The target was a DUF7344 domain-containing protein from Halomarina.

Target sequence: MSSQTPPSVDDVFALLTDPDRRAVLSVLREHGSVEERTLARRAAAHQHDSTPDSVNDERVRATRLTFWHVHLPRLDETSLVDHDRSAGQVEPGPAFGRVVPVLEAAAEYAGQHAEND

Starting minibinder sequence: PTADEFIEAIFRDLGRSPEAAARMRRRHPESYEWLREEYEALRAEKGEGNMAEIFELVKAYVKQLRALGLT

Here is the predicted structure of the unmutated complex.
């Protein structure tokens, strides 16, 4: 319902179980503030082993919808991202720094298990 | 057609009640507005000669929104 406090450790882990939410956070870590369409395109390209310029437009459209309606509201509610819907911009939120070490640990763990394909 | 008329036609094509679009607008106003803006963007991008294609794209959006519980 309403979250008035920064996310707890359990909240952070729950949020990070979803690969789409991890993709949002990873794109923001690398690029900072990004436009909604760019965010969706970069995340879709990564998940389908494509480049942003070559990823299927249907996949990008589906990703944009899910990000706008499901993932960005959840991440915004916990202050991990700031989603300016009027400008169509997404950027790291006040709590973003809390998730960076966990994202880095997850990436390191995945690298030990041959996460590169 | 206006965005509201187009979305109403989509719900009608999907076999929904005459009030389904209005109900979505009341229950999920931000998702409804997002859908209207997507229609306008598609119309501007693809042109009015491609309304059948636009219809199928917006219908796919509505189906996905329905699966998410947002209609």
């Amino acid at each position: 319902m309403s979250s008035q406090t920064p996310p707890s450790v359990d909240d952070v882990f729950a949020l990070l179980t979803d690969p789409d939410r991890r993709a949002v956070l990873s794109v923001l870590r690398e690029h900072g503030s990004v436009e909604e369409r760019t965010l969706a395109r970069r995340a879709a390209a990564h998940q389908h082993d494509s480049t942003p310029d070559s990823v299927n437009d249907e996949r990008v459209r589906a990703t944009r919808l899910t990000f706008w309606h499901v993932h960005l509201p959840r991440l915004d509610e916990t202050s991990l991202v700031d989603h300016d819907r009027s400008a169509g911009q997404v950027e790291p939120g006040p709590a973003f720094g809390r998730v960076v070490p966990v994202l880095e640990a997850a990436a390191e763990y995945a690298g030990q298990h041959a996460e590169n394909d | 057609p206006t965005a509201d008329e187009f979305i109403e036609a989509i719900f009608r094509d999907l076999g929904r009640s005459p009030e389904a679009a209005a109900r979505m607008r009341r229950r999920h106003p931000e998702s409804y507005e997002w859908l209207r803006e997507e229609y306008e963007a598609l119309r501007a991008e693809k042109g009015e000669g491609n309304m059948a294609e636009i219809f199928e794209l917006v219908k796919a959006y509505v189906k996905q929104l329905r699966a998410l519980g947002l209609t």

All structures and effects reported here were computed by structure prediction rather than measured, and real binding may differ.

In the first step, E56R+Y61D in the binder's fourth helix was predicted to be beneficial. E56 had made no steady contact, whereas R56 formed a salt bridge with target E58. Y61 had rested against target R61 and L65; D61 kept the contact with L65 and formed a salt bridge with R61, as did binder E38. Both new charges complemented the target, although this step alone could not apportion the gain. The variant became the parent sequence.

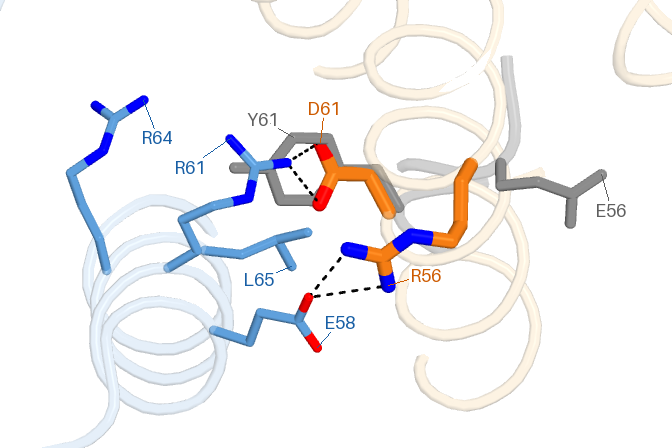
E56R+Y61D is shown with target E58, R61, R64 and L65, with old side chains in gray, new ones in orange and target residues in blue. Dashes in these pictures mark polar contacts in a single prediction; the description keeps to bonds found in a majority of the models.

With R56K, computed binding went down sharply. R56 had paired with target E58, but the lysine variant could not be placed reliably on the target. Lysine keeps the positive charge, so the longer reach and broad guanidinium group of arginine may have mattered, though one salt bridge hardly explained so large a drop. The substitution was discarded.

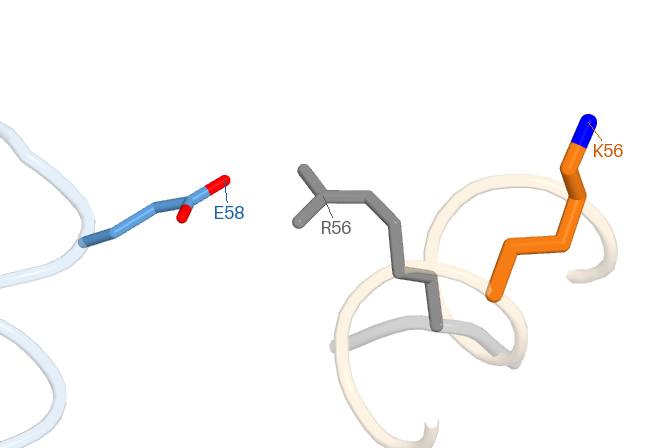
R56K is shown near target E58, with the variant overlaid on the parent's pose.

L57R+V58I, also in the fourth helix, was predicted to be harmful. L57 had lain against target E58 and R61, with a backbone hydrogen bond to the latter, whereas R57 only grazed R61. Position 58 made marginal contact with target R61 as either valine or isoleucine. Lost packing and a positive charge beside a target arginine were plausible causes, but the substitutions were not tested separately. Neither was kept.

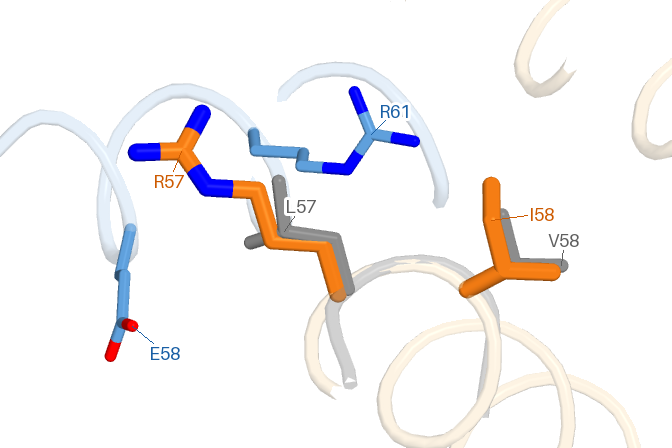
L57R+V58I is shown with target E58 and R61.

W34P, in the third helix, was predicted to be strongly deleterious. The tryptophan had covered target L65, W68 and H69, and with proline no dependable binding mode emerged. Proline removes the aromatic surface and cannot donate a helical backbone hydrogen bond, so it probably cost both packing and helix stability. The parent sequence stood.

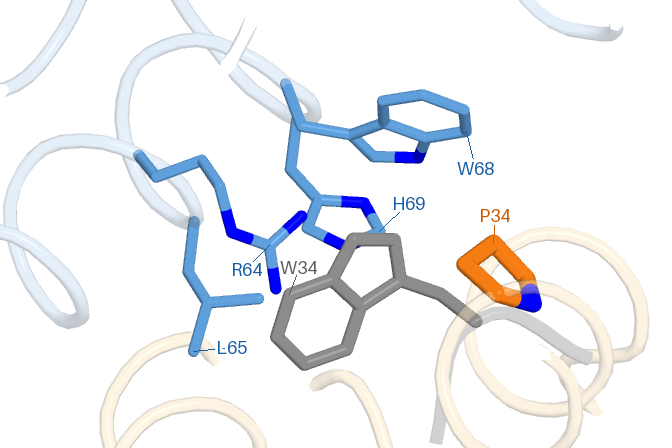
W34P is shown with target R64, L65, W68 and H69.

Computed binding fell steeply with R56K+D61V. K56 made no steady contact where arginine had reached target E58, and V61 still met target L65 but could not form a salt bridge with R61. Binder L57 also lost its packing against target R61, and binder E45 came close to the like-charged target D57. Since R56K had been predicted to be harmful alone, the drop could not be assigned to valine. The pair was rejected.

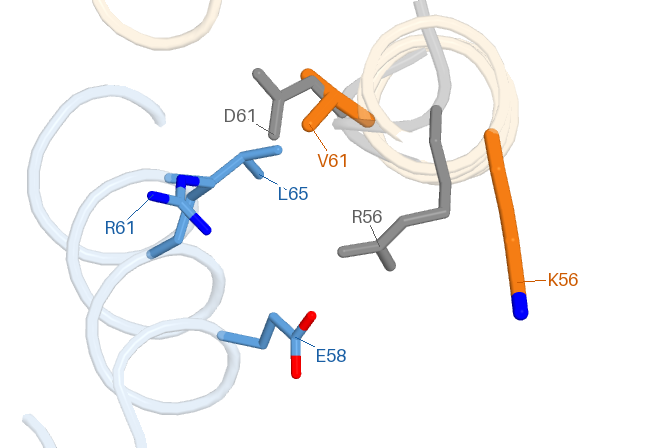
R56K+D61V is shown with target E58, R61 and L65.

D61M+L70R was predicted to be neutral. M61 preserved the packing on target L65 without the salt bridge to R61, and R70, in the C-terminal loop, only brushed target H69, against which leucine had rested. Target R61 also lost its contacts with binder E38 and L57 and gained a like-charged neighbor in binder K46. The contacts did not explain why these losses cost so little, but they suggested that an acid at binder position 61 was dispensable. The parent sequence was unchanged.

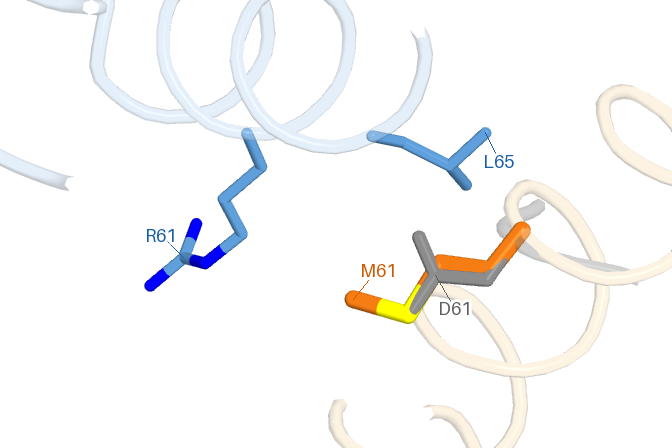
D61M is shown with target R61 and L65.

The next step, S17P+E30D, was predicted to be harmless but of no benefit. Loop position 17 had no steady contact with the target before or after. In the third helix, D30 maintained the salt bridge that E30 had made with target R85 and also lay against target W68. Either acid thus appeared able to reach the arginine. The substitutions were not carried forward.

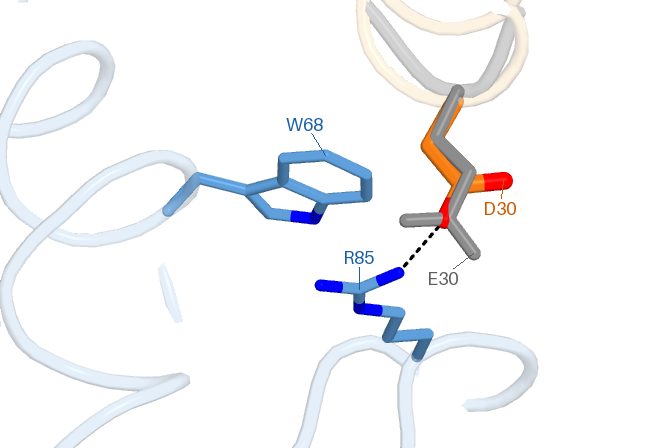
E30D is shown with target W68 and R85.

E38L+V58A was predicted to be very harmful. E38, in the third helix, had formed salt bridges with target R37, R61 and R64, while V58 had been only at the fringe of R61. The variant had no well-defined placement on the target. Leucine offers an arginine cluster neither charge nor hydrogen bonds, but the smaller alanine might also have loosened the binder's own packing. Both substitutions were dropped.

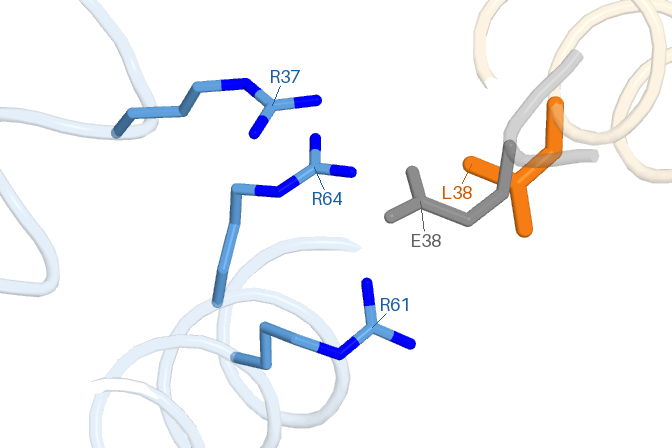
E38L is shown near target R37, R61 and R64, with the variant overlaid on the parent's pose.

L65Y, in the fourth helix, sent computed binding far down. Like the leucine, the tyrosine sat against target L65 and H69. It added a hydrogen bond to H69, and binder E38 gained packing against target R61. These contacts did not account for the result; the larger, more polar ring may have fitted poorly in a space suited to leucine. Leucine was retained.

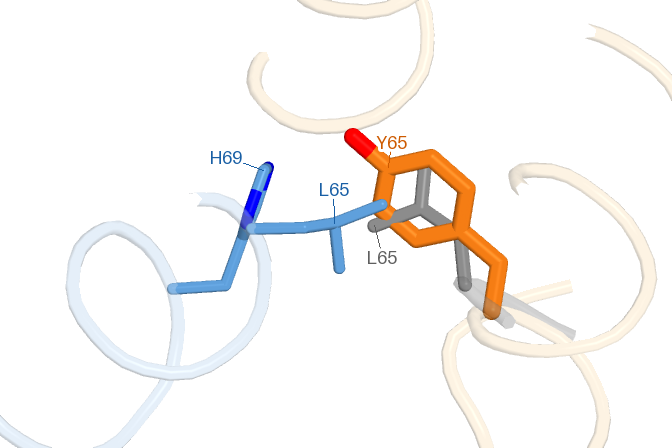
Binder L65Y is shown with target L65 and H69.

The reversion D61Y was predicted to be neutral. Tyrosine again lay against target R61 and L65, while the salt bridges from binder D61 and E38 to target R61 disappeared. Packing apparently served as well as charge pairing here. Because this variant differed from the starting design only by E56R, it pointed to R56 as the main source of the predicted gain in the first step. The parent sequence kept D61.

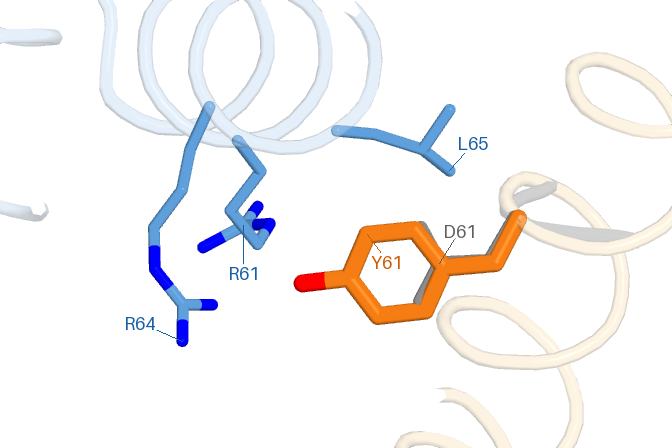
D61Y is shown with target R61, R64 and L65.

Q64F was predicted to be highly deleterious. In the fourth helix, Q64 had hydrogen bonded to the backbone of target A62 and to T66 while fitting against A62 and L65. With phenylalanine, the complex could not be modelled with confidence. The ring is bulkier and cannot replace the amide's hydrogen bonds, which probably made it a poor match for this closely fitted polar site. The substitution was set aside.

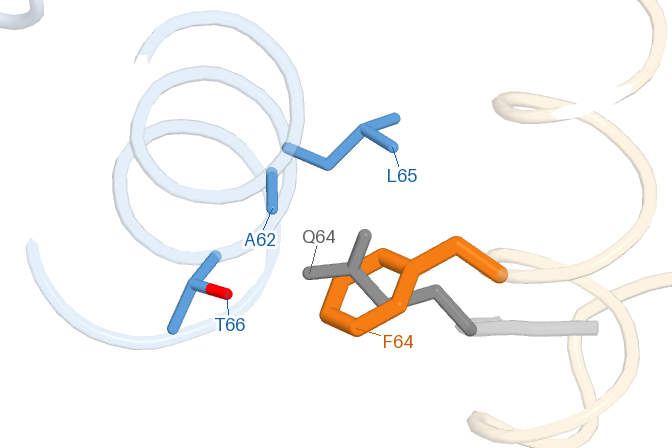
Q64F is shown with target A62, L65 and T66.

With W34Y, computed binding went up. Tyrosine preserved the tryptophan's packing on target L65, W68 and H69, and added both packing and a hydrogen bond with target R64. Binder E30 also settled against target W68. The phenol ring appeared to supply enough aromatic surface while offering a polar group to the neighboring arginine. This variant became the new parent sequence.

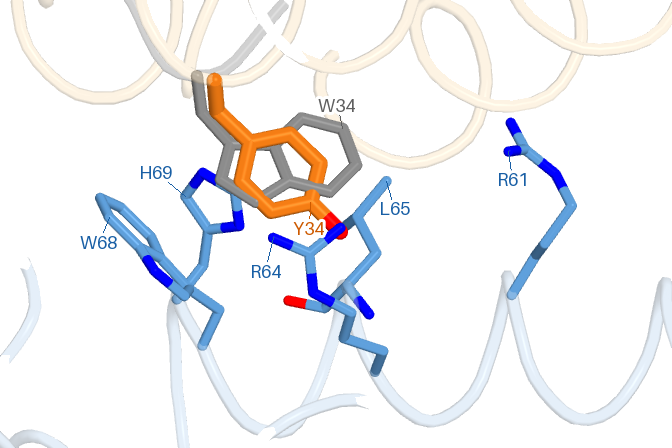
W34Y is shown with target R61, R64, L65, W68 and H69.

E38Q+A41Q, in the third helix, left computed binding about level. The salt bridges from E38 to target R37, R61 and R64 gave way to a hydrogen bond from Q38 to R61, and position 41 had no lasting target contact as either residue. This suggested that the charge at position 38 was not essential, provided that a polar side chain of similar shape remained. The pair was not adopted.

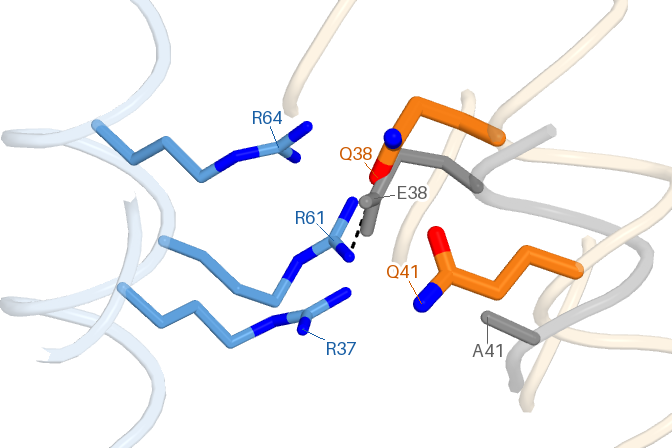
E38Q+A41Q is shown with target R37, R61 and R64.

E38W was predicted to be severely harmful. The glutamate had engaged target R37, R61 and R64, whereas the tryptophan variant found no convincing position on the target. As glutamine had been tolerated, bulk and the absence of a hydrogen bond acceptor were likelier causes than loss of charge alone. E38 was kept.

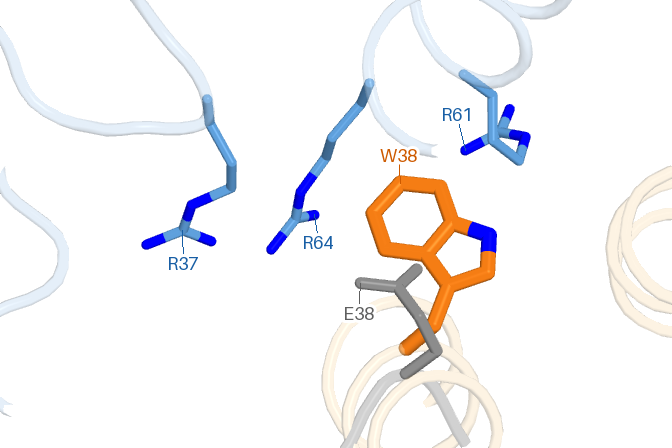
E38W is shown with target R37, R61 and R64.

Y34L+E38S produced a large fall in computed binding. Y34 had spanned target R64, L65, W68 and H69, and E38 had paired with target R37, R61 and R64; without them, the predicted arrangement was unreliable. Leucine lacks the ring and hydroxyl of tyrosine, and serine, though polar, may have been too short to reach the arginines. Either could have been responsible, and neither was retained.

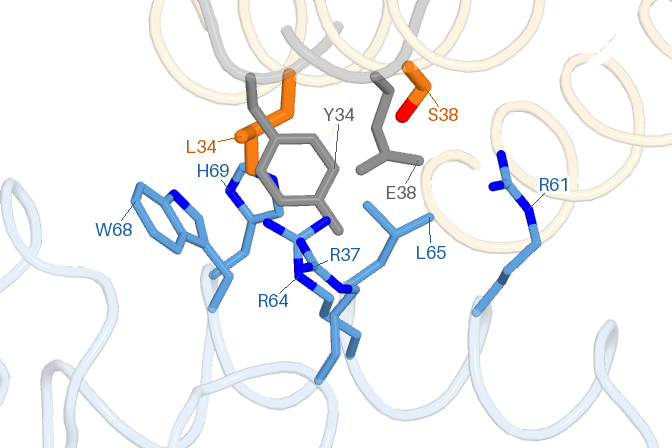
Y34L+E38S is shown with target R37, R61, R64, L65, W68 and H69.

E38I+V58A was predicted to be markedly deleterious. The parent's salt bridges from E38 to target R37, R61 and R64, and the slight contact of V58 with R61, gave way to an uncertain binding mode. Isoleucine is nonpolar and, being beta-branched, less favorable in a helix. The result resembled that of E38L+V58A, but a contribution from the shared V58A could not be excluded. The parent sequence remained in place.

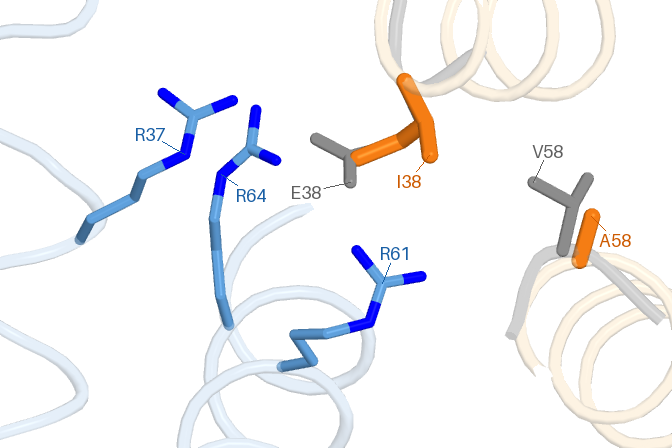
E38I is shown near target R37, R61 and R64, with the variant overlaid on the parent's pose.

The best design overall carried W34Y+E56R+Y61D. Its interface was modelled with confidence, and it was predicted to bind better than the starting design.

Final sequence: PTADEFIEAIFRDLGRSPEAAARMRRRHPESYEYLREEYEALRAEKGEGNMAEIFRLVKADVKQLRALGLT

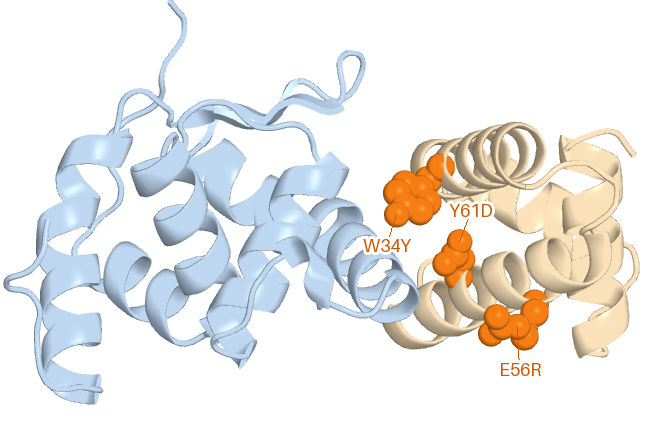
The final complex is shown with the target in pale blue, the binder in pale orange and the side chains that differ from the start as orange spheres.

Overall, the predictions favored a binder whose third and fourth helices covered the target patch of L65, W68 and H69 and met the charged residues around it with polar groups. At binder position 34 they favored an aromatic ring, preferably tyrosine, which also reached target R64. Position 38 called for a long polar side chain, glutamate or glutamine, facing the target's arginine cluster, and position 56 for arginine opposite target E58. Glutamine was favored at binder position 64, beside target A62 and T66, and leucine at 65 and probably 57. Position 30 accepted either acid opposite target R85, while position 61 tolerated aspartate, tyrosine or methionine against target L65. Binder S31 and L68 contacted target H69 and V70, respectively, but were not varied.

The predictions argued against proline at binder position 34, lysine at 56 and the large aromatic replacements tried at 38, 64 and 65. Short or aliphatic residues at 38, leucine at 34 and arginine at 57 also looked unfavorable, although each was tested only alongside another substitution.